A protein surface that mixes oily and charged groups poses two problems at once. A partner must cover the nonpolar patches, and it must replace the water it strips from polar groups with well-aimed hydrogen bonds or salt bridges. The site considered here, on a DUF2783 domain-containing protein from Cyanobacteriota, was such a surface: helices and a short loop bearing leucines and phenylalanines among acidic, amide and basic side chains.

The target sequence was: MTTQAQISPQTDAYYSLIDQLLQCPSGSEPELLNQHRDLLDLQFVQTLLQVAAMLAHQDQQEASQFLVFIARELAQQLKASAQAVTNAE

The starting binder, a nanobody numbered sequentially along its chain, was: QVQLVESGGGLVQTGGSLRLSCAASGRTISDYIMGWFRQAPGKEREFVSSISKSGSKSFYANSVKGRFTISRDNAKNTVYLQMNSLKAEDTAVYYCAAAENNGGDPADISGYEYWGQGTQVTVSS

Predicted structure:
Amino acid sequence: MTTQAQISPQTDAYYSLIDQLLQCPSGSEPELLNQHRDLLDLQFVQTLLQVAAMLAHQDQQEASQFLVFIARELAQQLKASAQAVTNAE
Amino acid sequence: QVQLVESGGGLVQTGGSLRLSCAASGRTISDYIMGWFRQAPGKEREFVSSISKSGSKSFYANSVKGRFTISRDNAKNTVYLQMNSLKAEDTAVYYCAAAENNGGDPADISGYEYWGQGTQVTVSS
């Protein structure tokens, strides 16, 4: 039996946050993401892109595009944070 | 085919404001994601802002968030970029662009099929 978790509590939390992002008023996304900083990791970026691909396949193109942009923004923030830690002496 | 013409550029001092317009002809912009890109001397063209087909979502580069506002008026077939609190680093030629396919990243320059010829914005200190 594989022990790979396909649906985990963290995965459920990722999907819940994505639903909230899709429902929140335009411009409220930074506050929402800040409230869930502990979820904002590379695995969440991958989840955003997977959901975006699914939405594009379902002809929900604006929602897909929105999630791709969030993924790009978050990936850039994660890279910047890693560089700041590396540069600290 | 969509033809895009930018206007509203000019010389402005730091802290000032400009409003750019992008008038479209040939087809209605209601079927397009509309975007603004800019190119400073010696640099590559970079994403500034875009707005979804419906106008429900707007996207901004981090360097302009809180200072620039994109909007669209489909009845006038026109897109606007309101630029406030301008800085020297905002000096560039600003290009309006349109994309029909929105299955990708709205900041990805390669997704934009139609381009204007640009309008110069110069911010002096």

All structures and outcomes described here were computed, and none was measured. Each mutant carried one replacement in the incumbent, the best design up to that point, and was compared with it. The first incumbent was the starting nanobody, which could not be placed reliably on the target.

## Asn102 to His

The first mutant changed Asn102 to His in the binder's CDR3, where the asparagine had no assignable contacts. Predicted affinity was essentially unchanged, and the starting design remained the incumbent. The binding mode was still unresolved, so exchanging an amide for an imidazole, another hydrogen-bonding group, brought no evident advantage.

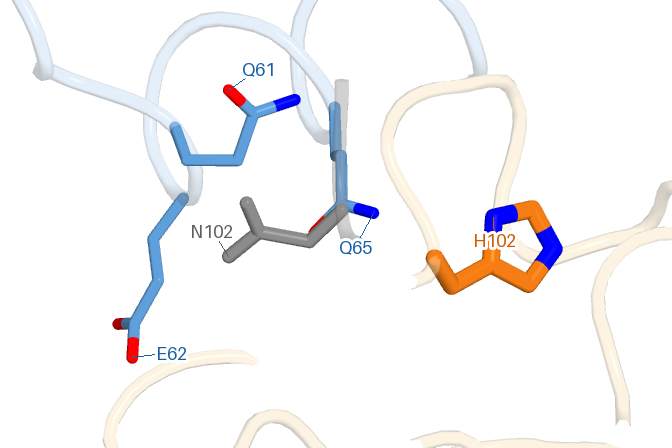
Asn102 to His near target Gln61, Glu62 and Gln65, with the old side chain gray, the new one orange and target residues blue, as in all the close-ups. Each close-up shows one of several predicted models, with close polar atoms joined by dashes; a bond that most other predictions lack is treated as absent in the text.

## Pro106 to His

Further along CDR3, Pro106, also without known partners, was changed to His. The mutant ranked lower and had no dependable placement. Proline restricts the backbone, and losing that restraint may have mattered, although no contacts were available to support the idea.

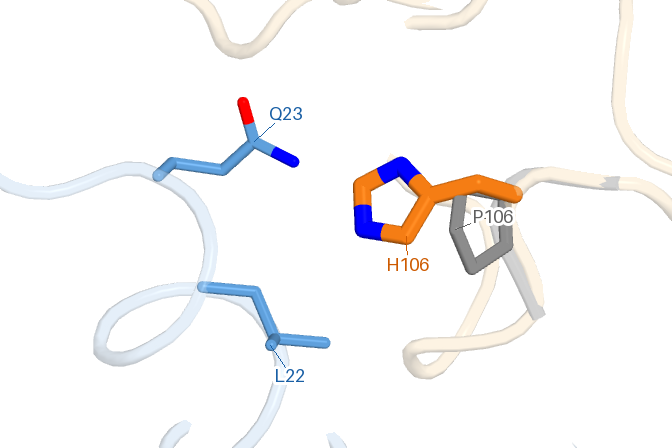
Pro106 to His with target Leu22 and Gln23, the old binder laid onto the new pose.

## Pro106 to Trp

Changing the same Pro106 to Trp put a large aromatic group in the loop. This replacement was predicted to weaken binding. The complex stayed uncertain, and extra nonpolar surface apparently did not make up for the proline.

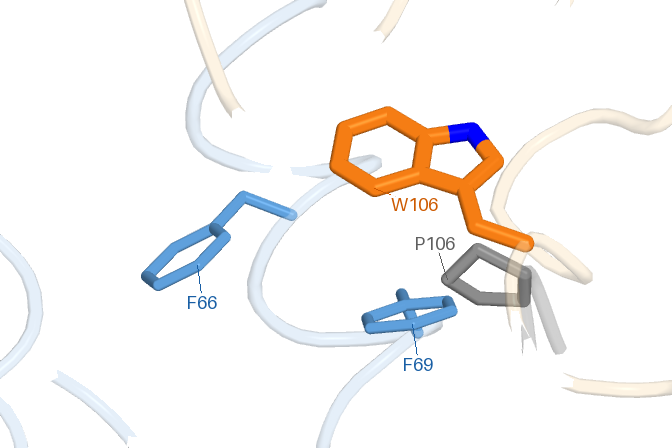
Pro106 to Trp with target Phe66 and Phe69, the old binder laid onto the new pose.

## Phe59 to Glu

In the binder's CDR2, Phe59 to Glu exchanged an aromatic ring, whose neighbors were not yet defined, for a carboxylate. Predicted affinity was lower. No credible complex emerged, so the loss of the ring could not be separated from the arrival of the charge.

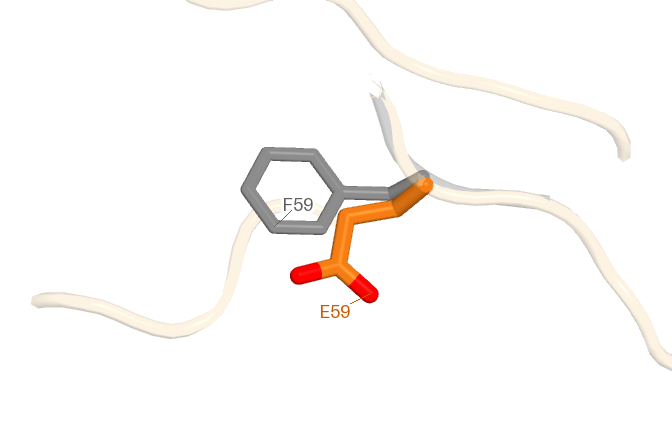
Phe59 to Glu, the old binder laid onto the new pose, with no target residue close enough to be drawn.

## Ala107 to Gln

Ala107 to Gln lengthened a small CDR3 side chain with no established contacts and gave it a polar tip. The mutant was expected to be a weaker binder. Its position on the target was unsettled, leaving the cause unknown.

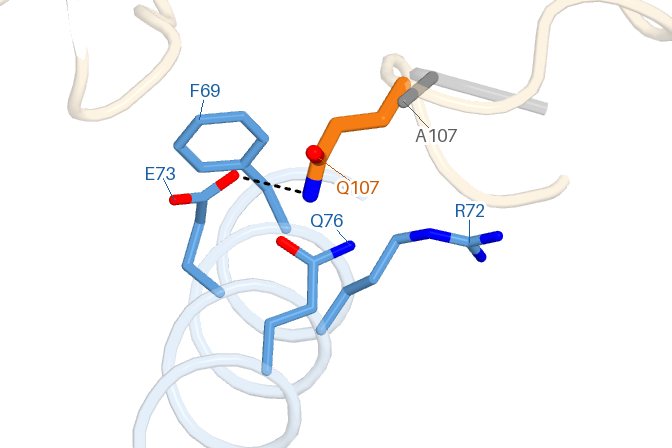
Ala107 to Gln near target Phe69, Arg72, Glu73 and Gln76.

## Pro106 to Asn

Pro106 to Asn offered a compact, polar alternative to the CDR3 proline, still without identified partners. It ranked below the incumbent and gave no trustworthy complex. Three dissimilar substitutes had now fared poorly, suggesting that the proline itself was useful.

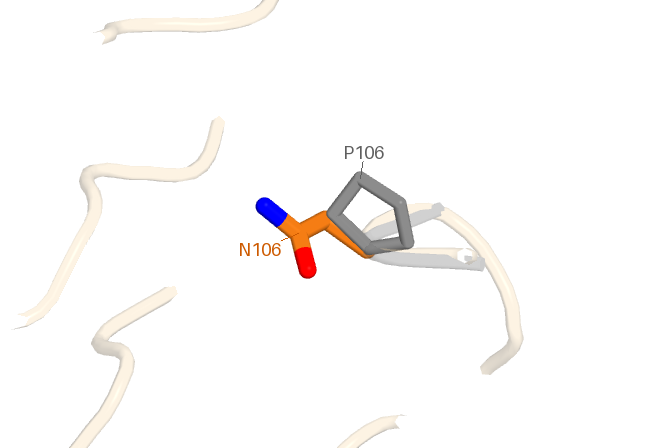
Pro106 to Asn, the old binder laid onto the new pose, with no target residue close enough to be drawn.

## Asp105 to Leu

Asp105 to Leu removed a negative charge from CDR3, at a position whose contacts were likewise undefined. The computation predicted weaker binding. The carboxylate may have served the loop or the interface, but the mutant's placement was too doubtful to say.

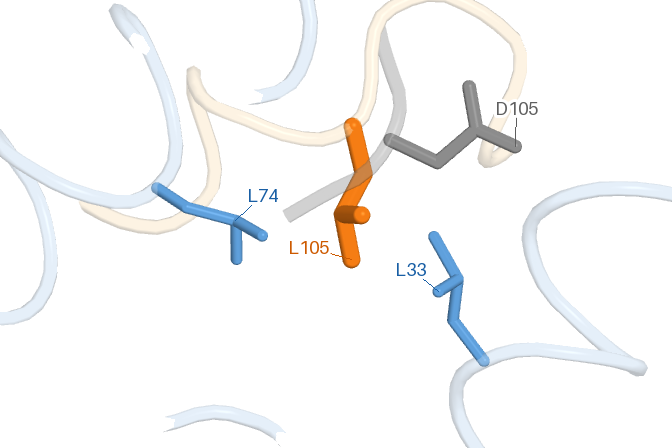
Asp105 to Leu with target Leu33 and Leu74, the old binder laid onto the new pose.

## Asn102 to Trp

Asn102 to Trp introduced a bulky indole where the binder's amide had no known partner. Predicted affinity fell, and the binding mode remained obscure. Since histidine had been tolerated, the larger and less polar ring may have exceeded what this position could accept.

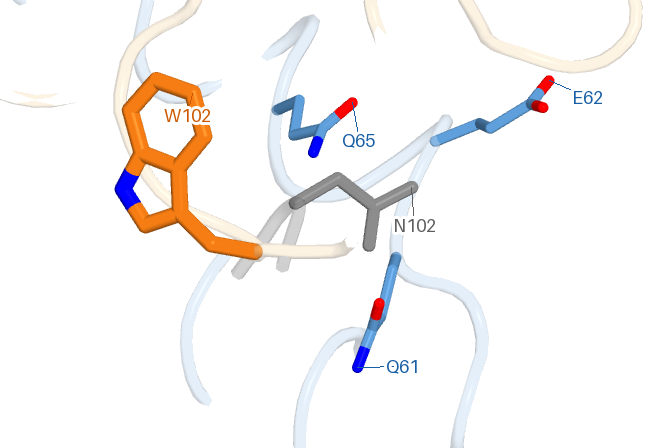
Asn102 to Trp near target Gln61, Glu62 and Gln65.

## Phe59 to Val

Phe59 to Val kept this CDR2 position nonpolar but made it smaller; the ring's contacts were still unknown. The mutant ranked lower, again without a convincing placement. Taken with the glutamate result, this suggested that hydrophobicity alone was insufficient and that the ring's size or shape counted.

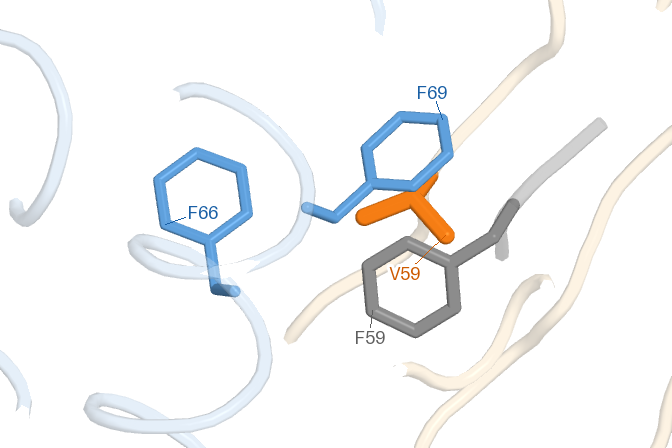
Phe59 to Val near target Phe66 and Phe69.

## Lys57 to Arg

Lys57 to Arg preserved a positive charge in CDR2, where no contacts could be assigned to the lysine. The replacement was predicted to strengthen binding, and the mutant became the incumbent.

A defined complex now appeared. The binder's Arg57 formed a salt bridge with target Glu29, donated a hydrogen bond to the backbone of target Leu22, and lay against target Phe66. Lysine carries its charge on a single amino group, whereas arginine spreads it over a flat guanidinium with several donors. That geometry probably let one side chain engage an acid, a backbone carbonyl and an aromatic ring together.

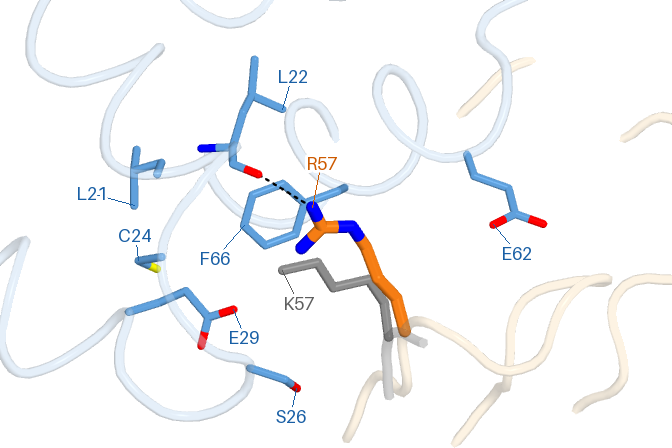
Lys57 to Arg among target Leu21, Leu22, Cys24, Ser26, Glu29, Glu62 and Phe66.

## Ser52 to Gly

In the new incumbent, Ser52 of CDR2 rested against target Glu62. Changing Ser52 to Gly removed its side chain. The mutant was expected to be a weaker binder and was set aside. The complex became uncertain again, perhaps because glycine both gave up the contact and loosened the loop that carried Arg57.

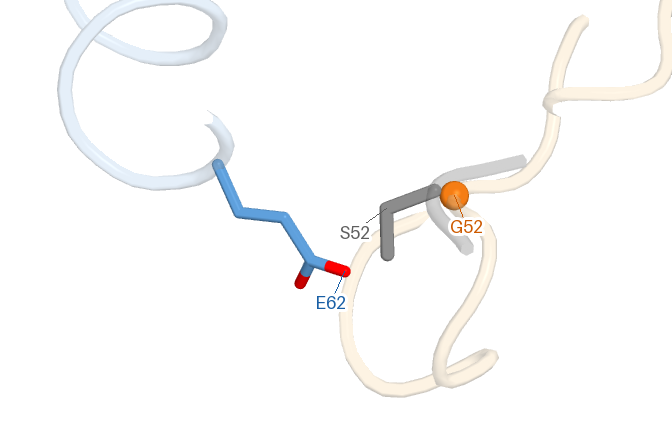
Ser52 to Gly beside target Glu62.

## Ser52 to Leu

Ser52 to Leu placed a larger, nonpolar group at the same contact with target Glu62. Predicted affinity was higher, and Leu52 was carried forward with Arg57.

The leucine touched both Glu62 and Gln65 of the target. Elsewhere, the backbone of binder Lys53 gained a hydrogen bond to Glu62, and Arg57 gained bonds to the target backbone at Leu21 and Cys24. Glutamate and glutamine have methylene stems on which a nonpolar group can rest. The trend from glycine through serine to leucine suggested that filling this space seated CDR2 more firmly.

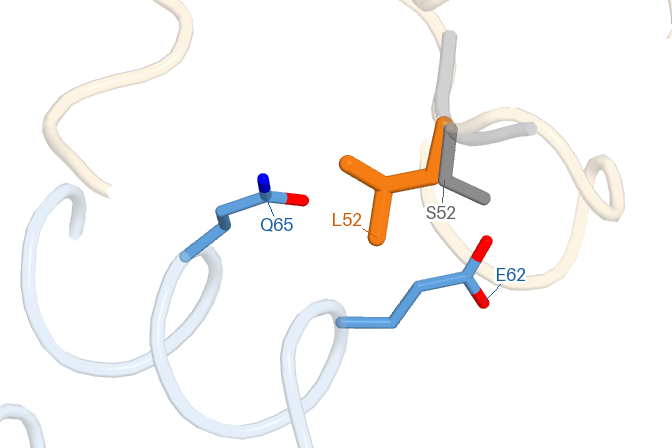
Ser52 to Leu beside target Glu62 and Gln65.

## Arg57 to Leu

The binder's Arg57 now bonded to the backbone of target Leu21 and Cys24, paired with Glu29 and leaned on Phe66. The next mutant changed Arg57 to Leu. Its predicted affinity was far lower, and it could no longer be placed with confidence. Leucine could in principle contact a phenyl ring, but it had neither charge nor side-chain donors, so the polar network was the likely loss.

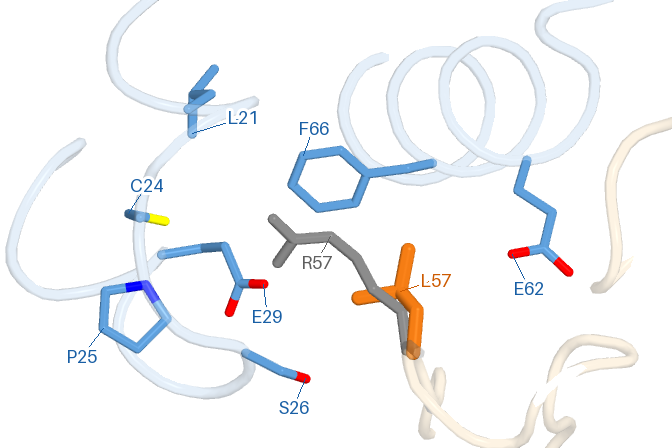
Arg57 to Leu laid onto the earlier design's pose, with target Leu21, Cys24, Glu29 and Phe66 among the residues drawn.

## Gly104 to Asp

Gly104 to Asp added a carboxylate to a CDR3 position that only grazed target Gln65 and Val68. The mutant ranked about level with the incumbent, which was retained. Aspartate made the same marginal contacts, consistent with a position at the rim, where a charge could stay in water at little cost or benefit.

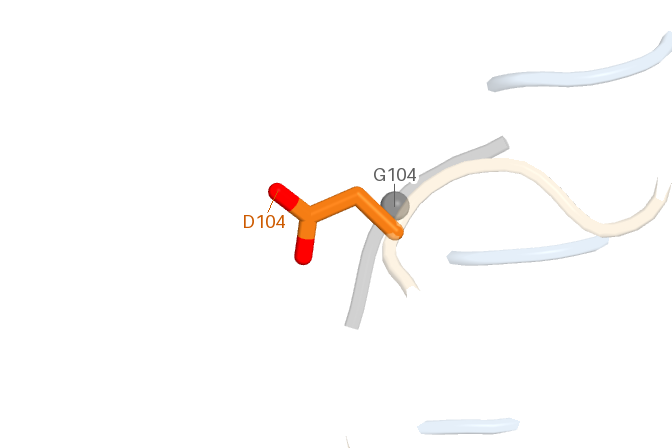
Gly104 to Asp, with no target residue close enough to be drawn.

## Pro106 to Ser

With the complex defined, the binder's Pro106 could be seen lying against target Gln65 and Phe69. Changing Pro106 to Ser was predicted to weaken binding.

The backbone of Ser106 and the binder's Asn102 each gained a hydrogen bond to Gln65. However, the proline's packing was gone, and Arg57 lost its bonds to the target backbone at Leu21 and Cys24. New bonds in one loop thus came with losses in another. As with the earlier substitutes, the proline's compact, rigid ring seemed hard to replace.

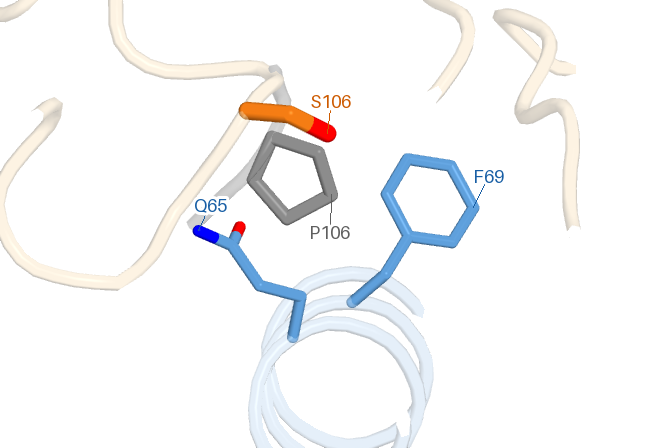
Pro106 to Ser beside target Gln65 and Phe69.

## Phe59 to Trp

The binder's Phe59 sat against two target rings, Phe66 and Phe69. Phe59 to Trp kept the aromatic character and enlarged it. This mutant was expected to be a much weaker binder, and its placement became unreliable. The indole may have been too large for the space. Valine and glutamate had also ranked lower, though in the starting design, so the position appeared to suit a phenyl ring specifically.

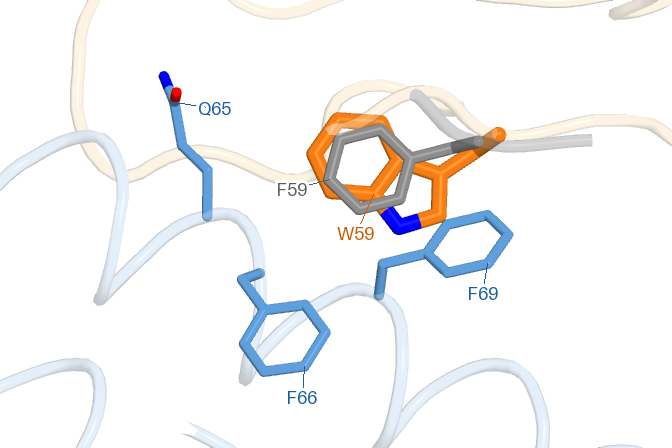
Phe59 to Trp near target Gln65, Phe66 and Phe69.

## Gly103 to Pro

Gly103 to Pro put the most constrained residue in place of the most flexible, at a CDR3 position that just brushed target Gln61. The mutant ranked higher and took over as the incumbent.

The backbone of Pro103 formed a hydrogen bond with target Gln65, necessarily through its carbonyl, since proline has no amide hydrogen. Binder Asn102 gained a bond to the same glutamine. The proline probably held the loop in a shape that presented both groups, and, unlike Ser106, it did so without costing Arg57 its bonds.

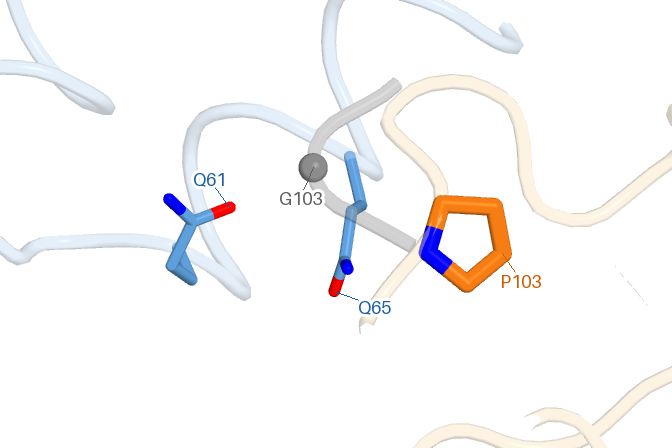
Gly103 to Pro near target Gln61 and Gln65.

## Arg57 to Gln

In this incumbent, Arg57 reached the backbone of target Leu21, Leu22 and Cys24 while keeping its contacts with Glu29 and Phe66. Arg57 to Gln substituted a shorter, neutral side chain that could still donate hydrogen bonds. Predicted affinity dropped sharply, and the complex lost definition. Glutamine had polarity and lysine had charge, yet neither supported a clear binding mode. The site seemed to require arginine's combination of reach, charge and multiple donors.

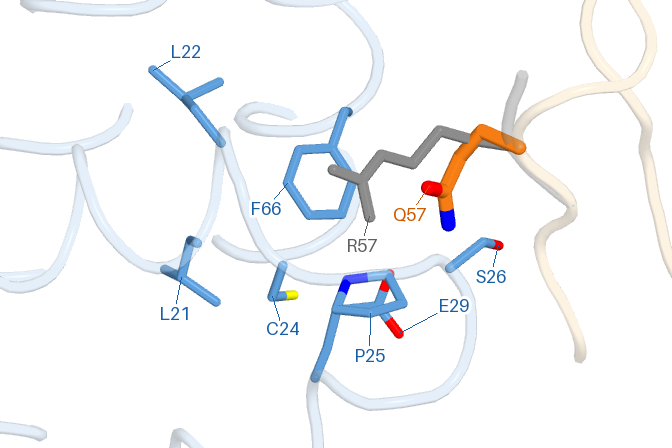
Arg57 to Gln laid onto the earlier design's pose, with target Leu21, Leu22, Cys24, Glu29 and Phe66 among the residues drawn.

## What the target asked of a binder

The best design combined Lys57 to Arg, Ser52 to Leu and Gly103 to Pro. It ranked far above the starting nanobody, although its modelled interface was only moderately certain.

Its sequence was: QVQLVESGGGLVQTGGSLRLSCAASGRTISDYIMGWFRQAPGKEREFVSSILKSGSRSFYANSVKGRFTISRDNAKNTVYLQMNSLKAEDTAVYYCAAAENNPGDPADISGYEYWGQGTQVTVSS

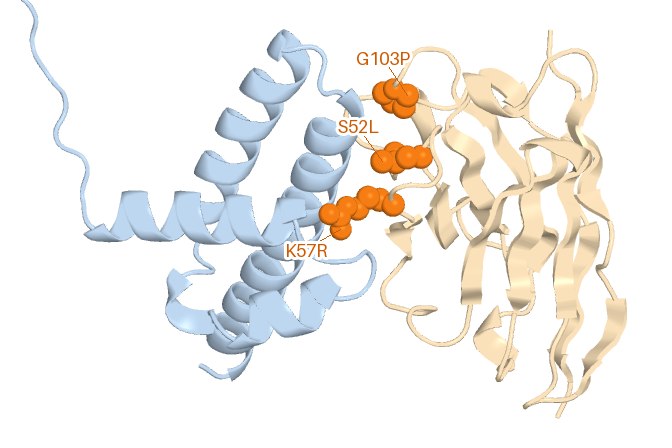
The whole final complex, with the target pale blue, the binder pale orange and the side chains that differ from the start shown as orange spheres.

The predictions favored a CDR2 built around Arg57, which joined target Glu29, Phe66 and the backbone at Leu21, Leu22 and Cys24. Beside it they favored Phe59 against target Phe66 and Phe69, and a space-filling leucine at position 52 against target Glu62 and Gln65. Binder Lys53, Ser54 and Ser56 completed this region with hydrogen bonds to Glu62.

In CDR3 they favored prolines at 103 and 106 and a modest polar side chain at 102, all gathered around target Gln65. Binder Asp105 paired with target Arg72 and touched Val68, while the small Ala107 fitted against target Phe69 and Arg72, which may explain why replacing either had ranked lower. The framework contributed Phe47 against target Phe69, and Asn62 and Lys65 bonded to target Glu73, though these positions were never varied.

The changes to avoid, by the same predictions, were above all giving up Arg57 or enlarging Phe59. Also disfavored were a smaller or acidic residue at 59, glycine at 52, tryptophan at 102, leucine at 105, glutamine at 107 and every tested substitute for Pro106.